# Nanobody mutants against a glycoside hydrolase family 19 domain

The target is a glycoside hydrolase family 19 catalytic domain-containing protein from Cyanophyceae.

Target sequence: MGKTDHGRGPIELSWNYNYGQVGEALGVDLLANPDLVKLDGAIAFQTALWFWMTPQTPKPSCHAVMTGGWMPSPDDVSKGRAPGFGMTINIINGGLECSIPTNDKVRDRVGFYERFTQMLGVSMGENVYCDRMAHY

Starting nanobody, numbered sequentially along the chain: QVQLQESGGGLVQAGGSLRLSCAASGSLSNLYQVGWYRQAPGKEREFVAGIASGGITNYADSVKGRFTISRDNDTVYLQMNSLKPEDTAVYYCAALPRYYRRDSGVVLYWGQGTQVTVSS

Predicted complex (target, then binder):
């Protein structure tokens, strides 16, 4: 196998693993029918919620990160990882969006986060970006 | 700057109980999370339990159901029940501040540690 397979290994392996886990949780065969995630609005939404709520070792769940249910290890701290919205970006798509200067995709995520925290009357908190955070 | 002081360690028989305390020199409102880590000889430091400023708790699987973390004003407690020889370690209090300087990044503050020894 080529270098491209290795470079895609962790993220692509995690994605296939997640499809199996989500499919089992939802009662649909997403490994056999991955396009259901795009074509069925209810499955698409449920898939996103499952992903947000489910830890994928060594990653905590985004839910735990934002609710205080995750305390970073000394190794995580040394890598700039801490609770906050930026850590959720790292969990979701860190390989493409973190450890680099903040791009438009991240600015869009943060823009929505800012709007919704304002609507709810809550602080955005610390660690909103992931540009100085080691990606997974 | 936060200074953390652990107390309550000691010798205890297997099956016994011990209560650790972690006093912070500043207000706990300046801390996002306070927790306990432990390090046995020859092993890496491992997470034990944590409590966030909102009261949400988190436990390592190895201590769930036996240990309880709680807080009161400027002190965080770890109630350790049904202690096992495997719980023998130096226990460290650690704190994650609520606010960081952007230029210094994320830091954990550490206490000096307190020895817990569980005899069989």
């Amino acid at each position: 196998m080529g270098k491209t397979d290795h470079g895609r290994g962790p993220i692509e392996l995690s994605w296939n693993y997640n499809y199996g886990q989500v499919g089992e949780a939802l009662g649909v065969d997403l490994l056999a029918n991955p396009d259901l995630v795009k074509l069925d609005g209810a499955i698409a939404f449920q898939t996103a919620l499952w992903f947000w709520m489910t830890p994928q070792t060594p990653k905590p769940s985004c839910h735990a990160v934002m609710t205080g249910g995750w305390m970073p290890s000394p190794d995580d701290v040394s890598k700039g990882r801490a609770p906050g919205f930026g850590m959720t970006i790292n969990i979701i798509n860190g390989g493409l969006e973190c450890s680099i200067p903040t791009n438009d995709k991240v600015r869009d995520r943060v823009g929505f986060y800012e709007r919704f925290t304002q609507m709810l009357g809550v602080s955005m908190g610390e660690n909103v970006y992931c540009d100085r955070m080691a990606h997974y | 700057q936060v200074q953390l002081q652990e107390s309550g360690g000691g010798l205890v028989q297997a099956g016994g109980s011990l209560r650790l305390s972690c006093a912070a020199s500043g207000s706990l409102s300046n801390l996002y999370q306070v927790g306990w880590y432990r390090q046995a000889p020859g092993k890496e430091r491992e997470f034990v339990a944590g409590i966030a400023s909102g009261g949400i708790t988190n436990y390592a699987d190895s201590v769930k159901g036996r240990f309880t973390i709680s807080r009161d004003n400027d002190t965080v407690y770890l109630q350790m029940n049904s202690l096992k020889p495997e719980d023998t370690a130096v226990y460290y209090c650690a704190a994650l501040p609520r606010y960081y300087r952007r230029d210094s990044g994320v830091v954990l503050y550490w206490g000096q540690g307190t020895q817990v020894t569980v005899s069989s």

All structures and effects on binding described here are computational predictions, not measurements.

## 1. Tyr32 to Arg, Val107 to Thr

With these changes to the starting nanobody, predicted affinity is essentially unchanged. In CDR1, Arg32 lies against target Pro83 as the tyrosine did, suggesting that a long aliphatic stem can stand in for the ring. Thr107 in CDR3, like the valine, only grazes target Val77. Binder Val106 loses contact with target Gly80. The starting design remains the template.

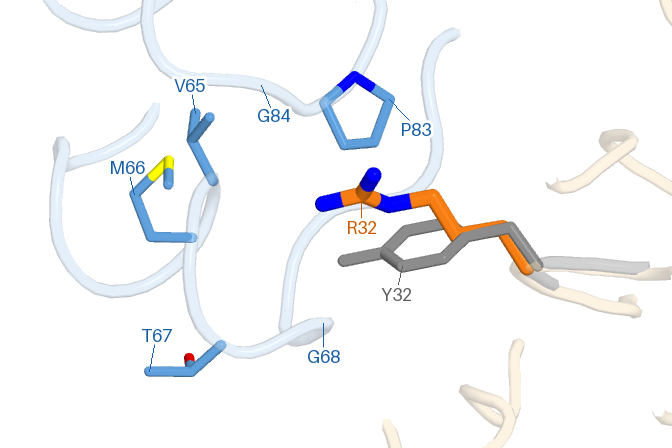
Tyr32 to Arg near target Gly68 and Pro83, with the old side chain in gray, the new one in orange and target residues in blue. These views use one predicted model apiece and draw its polar contacts as dashes; a bond that most other predictions lack is treated as absent in the text.

## 2. Asn58 to Pro, Tyr99 to Gly

Predicted affinity again stays about level, and neither change is kept. In CDR2, Pro58 still touches target Gly69 but cannot make the asparagine's hydrogen bond to its backbone. In CDR3, Gly99 replaces the tyrosine's contact with target Glu126 by a backbone hydrogen bond. Either the original interactions matter little or the losses and the gain cancel.

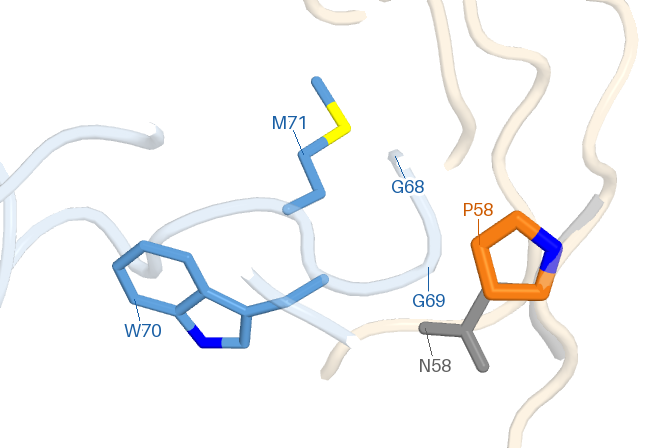
Asn58 to Pro beside target Gly69, Trp70 and Met71.

## 3. Val34 to Pro, Ala52 to Pro

This mutant has much lower predicted affinity, and no reliable complex emerges. In the template, Val34 of CDR1 scarcely reaches target Met71, while Ala52 of CDR2 rests on target Gly68. Proline removes a backbone hydrogen-bond donor and restricts the chain, so either change may disturb the structure supporting these loops. Both are discarded.

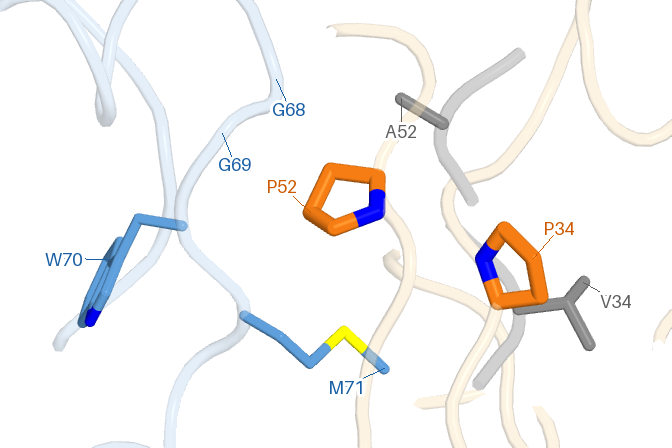
Ala52 to Pro and Val34 to Pro, with target residues Gly68 to Met71.

## 4. Ile56 to Val, Val106 to Pro

Predicted affinity is higher, and this mutant becomes the template. Val56 in CDR2 keeps the contact with target Gly68, and Pro106 in CDR3 covers target Val77, Gly80 and Ala82, as the valine did. Elsewhere, binder Tyr100 gains a hydrogen bond to target Asn127. Proline may steady CDR3 while preserving its nonpolar contacts, although the gain cannot be assigned to either change alone.

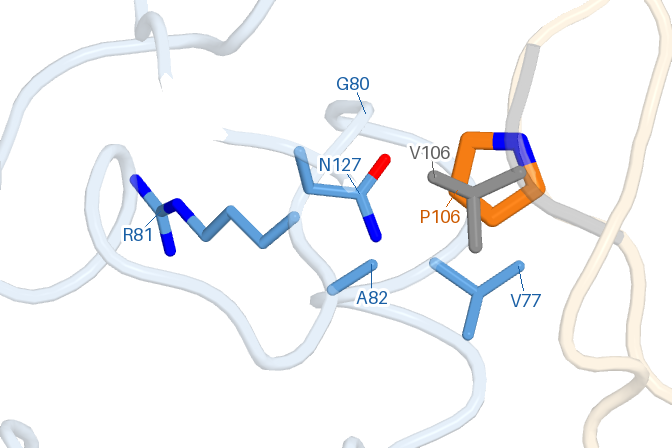
Val106 to Pro beside target Val77, Gly80 and Ala82.

## 5. Leu96 to Val, Tyr100 to Glu

These CDR3 changes give far lower predicted affinity and no dependable binding mode, so the template stands. Leu96 lies against target Pro72 and Pro83 in the template, and Tyr100 touches and hydrogen-bonds to target Asn127. The shorter valine may fit the prolines poorly, or the glutamate may be repelled by nearby target Glu126.

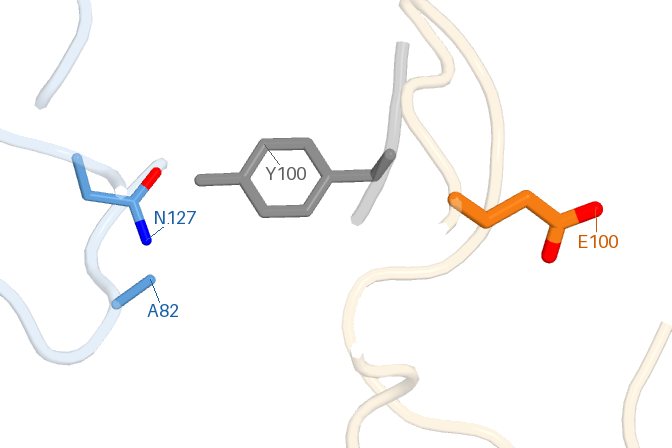
Tyr100 to Glu, overlaid on the template's pose, with target Ala82 and Asn127.

## 6. Tyr99 to Ser, Tyr100 to Lys, Gly105 to Pro

The three CDR3 changes together yield higher predicted affinity and are carried forward. Ser99 exchanges the ring's contact with target Glu126 for a backbone hydrogen bond. Lys100 gives up the interactions with target Asn127, and position 105 makes no persistent contact before or after.

New interactions appear elsewhere: binder Tyr32 touches and hydrogen-bonds to target Glu126, and binder Arg102 meets target Tyr129. A reshaped, perhaps stiffer loop could account for this. Since Tyr100 proves dispensable here, losing its contacts is unlikely to explain mutant 5 by itself.

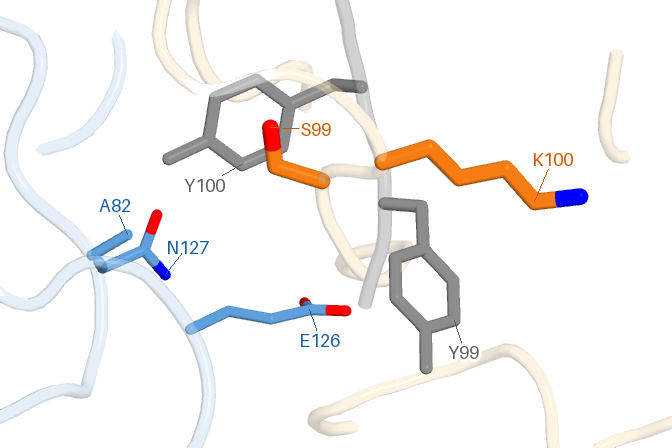
Tyr99 to Ser and Tyr100 to Lys near target Glu126 and Asn127.

## 7. Leu31 to Phe, Asn58 to Ser

This pair also has higher predicted affinity and provides the new template. Neither leucine nor phenylalanine at CDR1 position 31 holds a contact with the target. Ser58 stays against target Gly69 without the hydrogen bond to its backbone.

The benefit seems indirect. Binder Arg98 forms a salt bridge with target Glu126, Gln33 settles against target Trp70, and Tyr32 against target Pro83. In exchange, Tyr32 loses its packing against target Glu126, Ser99 its backbone bond to that residue, and Leu96 its contact with target Pro83.

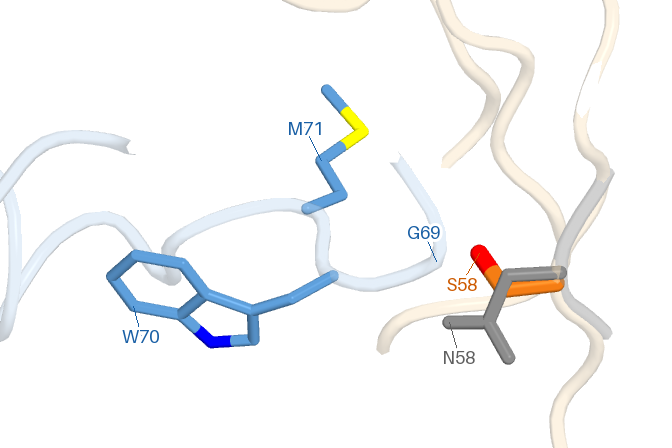
Asn58 to Ser beside target Gly69, Trp70 and Met71.

## 8. Tyr32 to Asn, Leu108 to Asp

Predicted affinity is much lower, with no credible docking arrangement, and both changes are dropped. The template's Tyr32 touches target Pro83 and hydrogen-bonds to target Glu126 and Asn127, a span that asparagine may be too short to cover. Leu108 in CDR3 fits against target Pro74 and Val77, a nonpolar surface that aspartate would probably match poorly in both shape and chemistry.

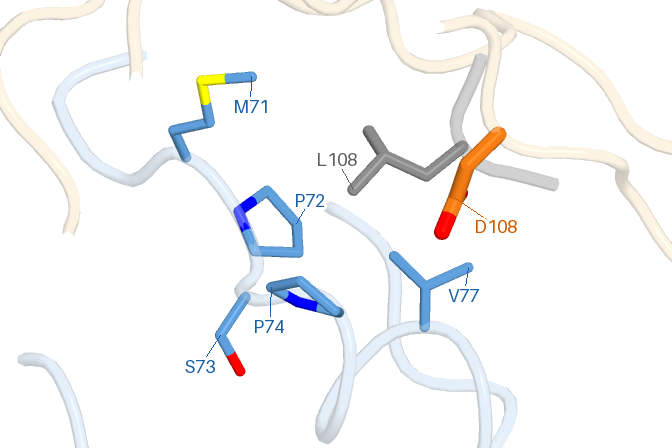
Leu108 to Asp, overlaid on the template's pose, near target Pro74 and Val77.

## 9. Leu96 to Met, Val107 to Thr, Leu108 to Arg

The result is far lower predicted affinity and an unresolved binding mode, leaving the template in place. Val107 is marginal to target Val77, and threonine was tolerated there in mutant 1. Suspicion therefore falls on the loss of the binder's leucines, Leu96 against target Pro72 and Leu108 against target Pro74 and Val77. Flexible methionine or long, charged arginine may fail to reproduce their fit.

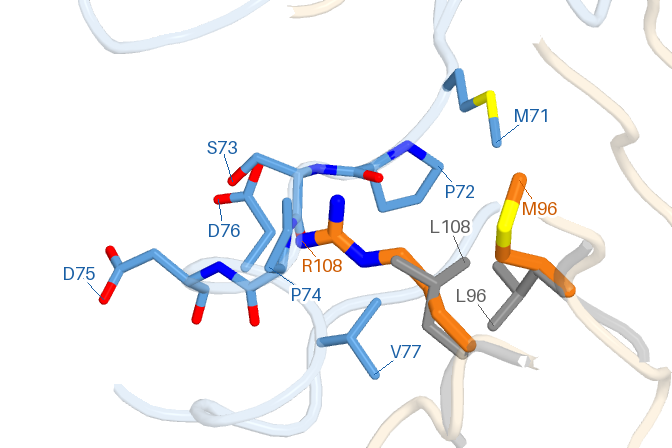
Leu108 to Arg and Leu96 to Met, overlaid on the template's pose, near target Pro72, Pro74 and Val77.

## 10. Val56 to Ile, Pro106 to Val

Reversing the changes of mutant 4 makes predicted affinity much lower, so Val56 and Pro106 stay. Ile56 still meets target Gly68, and Val106 still covers target Val77, Gly80 and Ala82. Binder Gln33 loses its packing against target Trp70, while Leu96 regains target Pro83 and Arg102 hydrogen-bonds to target Thr102. These contacts do not explain so large a drop, which may instead reflect loop conformation.

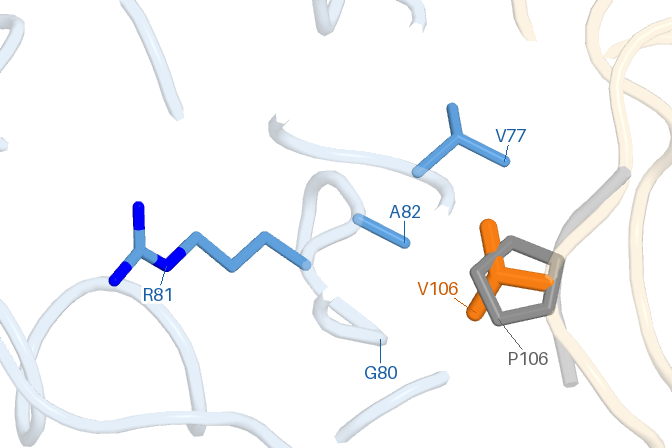
Pro106 to Val beside target Val77, Gly80 and Ala82.

## 11. Ser58 to Asn, Ser99 to Tyr, Asp103 to Gly

Here too predicted affinity is far lower, and the mutant is set aside. Asn58 recovers its hydrogen bond to the backbone of target Gly69. Tyr99 finds no lasting contact, where serine brushed target Glu126 and Asn127. In CDR3, Gly103 makes a backbone hydrogen bond to target Arg132, which the aspartate hardly reached.

Binder Lys100 also bonds to target Asn127, and Leu96 touches target Pro83. However, the salt bridges from binder Arg98 to target Glu126 and from binder Arg102 to target Asp131 disappear, as does Gln33's packing against target Trp70. These losses plausibly outweigh the gains.

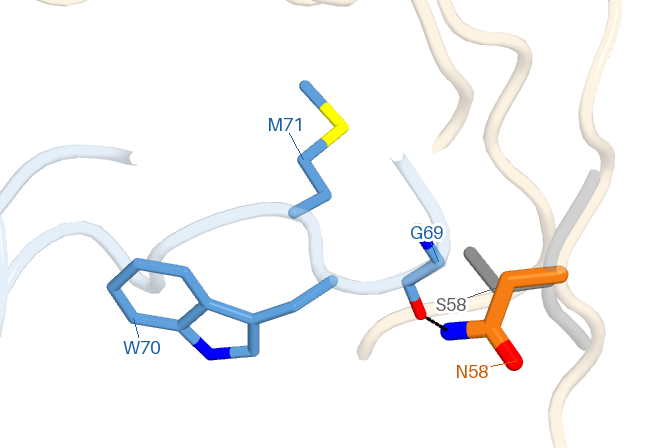
Ser58 to Asn beside target Gly69, Trp70 and Met71.

## 12. Val34 to Leu, Leu108 to Ile

Much lower predicted affinity follows, and the nanobody cannot be placed with confidence. The template is retained. Both changes preserve hydrophobicity, which points to shape as the problem. Isoleucine branches closer to the backbone and may not match Leu108's fit against target Pro74 and Val77. Alternatively, Val34, which only skims target Met71, may have a structural role that neither leucine nor proline can fill.

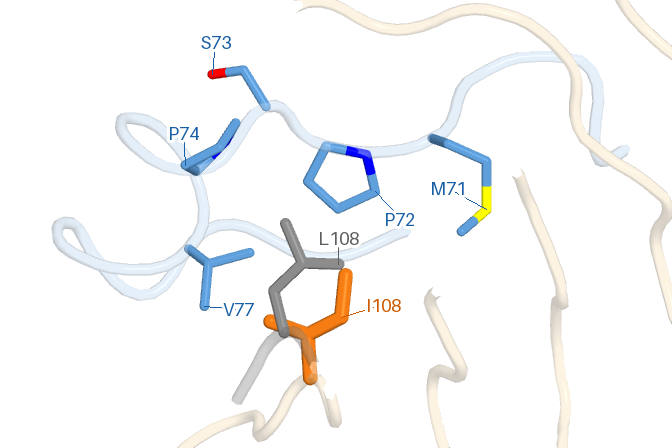
Leu108 to Ile near target Pro74 and Val77.

## 13. Val56 to Gln, Ala95 to Trp

Predicted affinity is about the same, and the template does not change. Gln56 rests on target Gly68 as valine did, so this contact apparently accepts a polar side chain. At the base of CDR3, Ala95 lightly touches target Met71, whereas the much larger tryptophan makes no consistent contact.

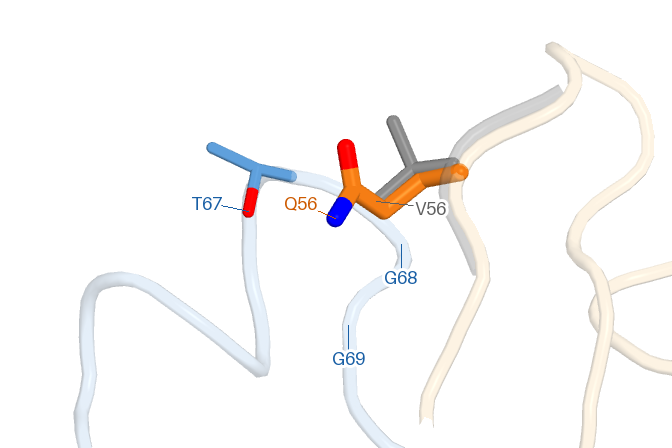
Val56 to Gln beside target Thr67, Gly68 and Gly69.

## 14. Tyr32 to Phe, Ser58 to Asn

This mutant is comparable to the template in predicted affinity and is not adopted. Phe32 lies against target Pro83 and Glu126 but lacks the tyrosine's hydrogen bonds to Glu126 and Asn127, suggesting that the hydroxyl is dispensable. Asn58 touches target Gly69, as serine did, with no hydrogen bond. Its tolerance here makes the CDR3 changes the likelier cause of the loss in mutant 11.

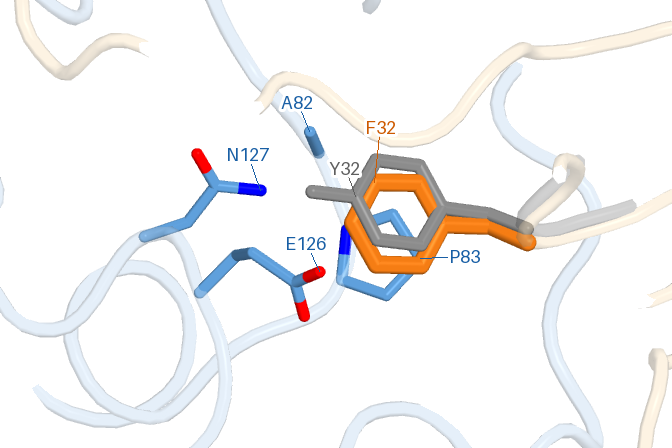
Tyr32 to Phe near target Pro83, Glu126 and Asn127.

## 15. Gly35 to Val, Asp103 to Gly

Predicted affinity is lower, and neither change is retained. Val35 in CDR1 loses the glycine's faint contact with target Met71, while Gly103 again bonds through its backbone to target Arg132.

Binder Gln33 abandons its hydrogen bonds to the backbone of target Gly68 and Trp70, along with its packing against Trp70. It instead touches target Pro72 and bonds to that backbone, and binder Val56 gains contact with target Gly69. Added bulk at position 35 may push Gln33 into this apparently poorer arrangement.

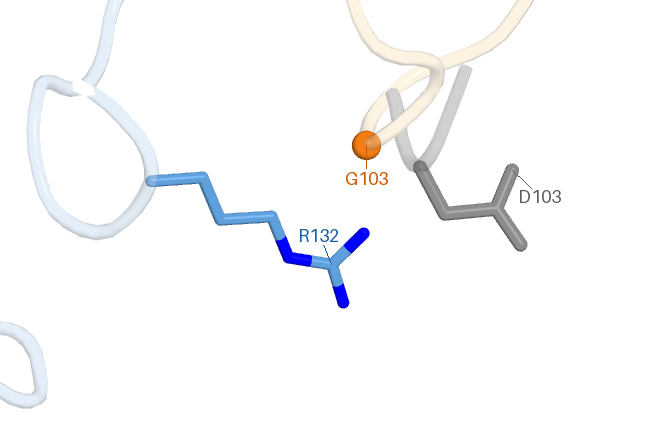
Asp103 to Gly beside target Arg132.

## 16. Gln33 to Met, Leu96 to Trp

With these changes, predicted affinity is far lower and no convincing complex forms, so the template is kept. Gln33 normally lies against target Trp70 and Met71 and hydrogen-bonds to the backbone of target Gly68 and Trp70. Methionine has a similar length but no amide to make those bonds. Tryptophan may also misfit the space Leu96 occupies beside target Pro72, and either defect could suffice.

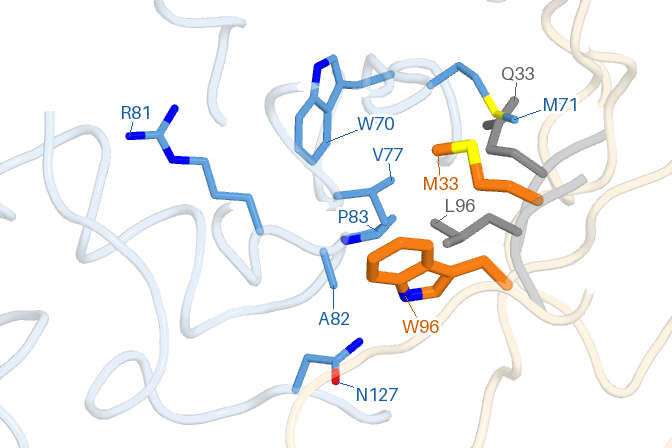
Gln33 to Met and Leu96 to Trp near target Trp70, Met71 and Pro83.

## 17. Ser99 to Tyr, Pro106 to Val

Restoring these starting residues gives lower predicted affinity, and the template stands. Tyr99 presses against target Glu126, which serine only brushed, and Val106 keeps the proline's contacts. Binder Tyr32 trades its hydrogen bond to target Asn127 for contact and a backbone bond with target Gly68, and Leu96 regains target Pro83.

As in mutant 11, binder Arg98 loses its salt bridge to target Glu126 and Gln33 its packing against target Trp70. Both mutants carry Tyr99, whose bulk may hinder the salt bridge.

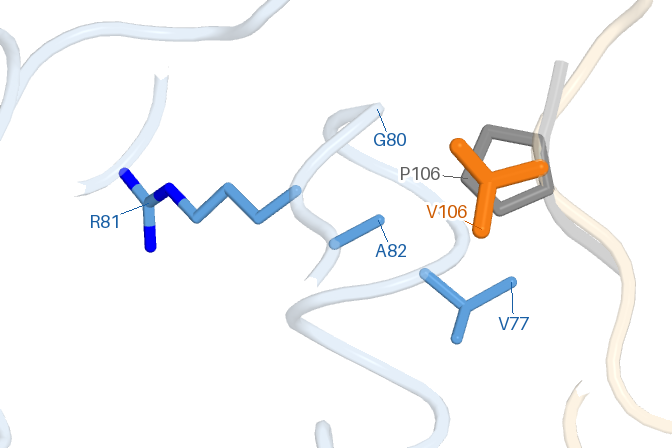
Pro106 to Val with target Val77, Gly80, Arg81 and Ala82.

## The best design and what the target favors

Mutant 7 is the best overall, with much higher predicted affinity than the starting nanobody and a confidently modelled interface. It carries Phe31, Val56, Ser58, Ser99, Lys100, Pro105 and Pro106.

Final sequence: QVQLQESGGGLVQAGGSLRLSCAASGSLSNFYQVGWYRQAPGKEREFVAGIASGGVTSYADSVKGRFTISRDNDTVYLQMNSLKPEDTAVYYCAALPRSKRRDSPPVLYWGQGTQVTVSS

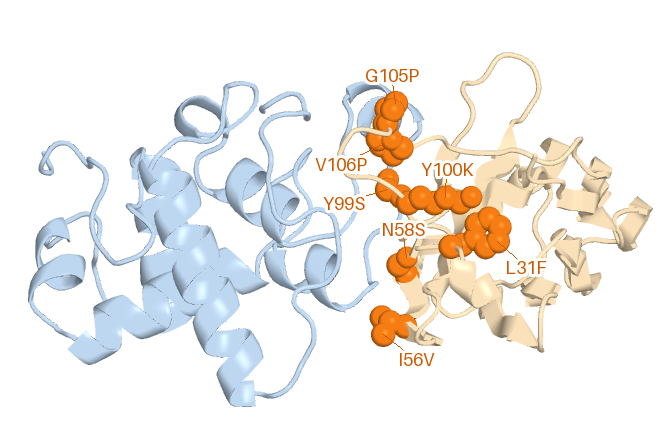
The final complex, with the target in pale blue, the binder in pale orange and side chains that differ from the start as orange spheres.

Every mutant combines changes, so preferences at single positions are inferences. Along the target loop from Gly68 to Pro72, the predictions favor binder Gln33, whose amide bonds to the backbone, with aromatic Tyr37 and Phe47 against target Met71 and small Ala52 against target Gly68. Binder positions 56 and 58 are more permissive, and position 32 accepts tyrosine or phenylalanine against target Pro83.

The target's nonpolar surface calls for closely fitting hydrophobic binder residues: Leu96 on Pro72, Tyr37, Leu108 and Trp110 on Pro74, and Pro106 on Val77, Gly80 and Ala82. Its acidic Glu126 and Asp131 suit binder Arg98 and Arg102, with a small residue at binder position 99.

The predictions argue against replacing binder Leu96, Leu108, Val34 or Gln33, even with similar residues, and against reverting Pro106 to valine. Proline at position 52, bulk at 35, a negative charge at 100 and glycine at 103 also appear only in mutants with lower predicted affinity. Extra hydrogen bonds are not favored when they come at the cost of the salt bridges or of Gln33's fit against target Trp70.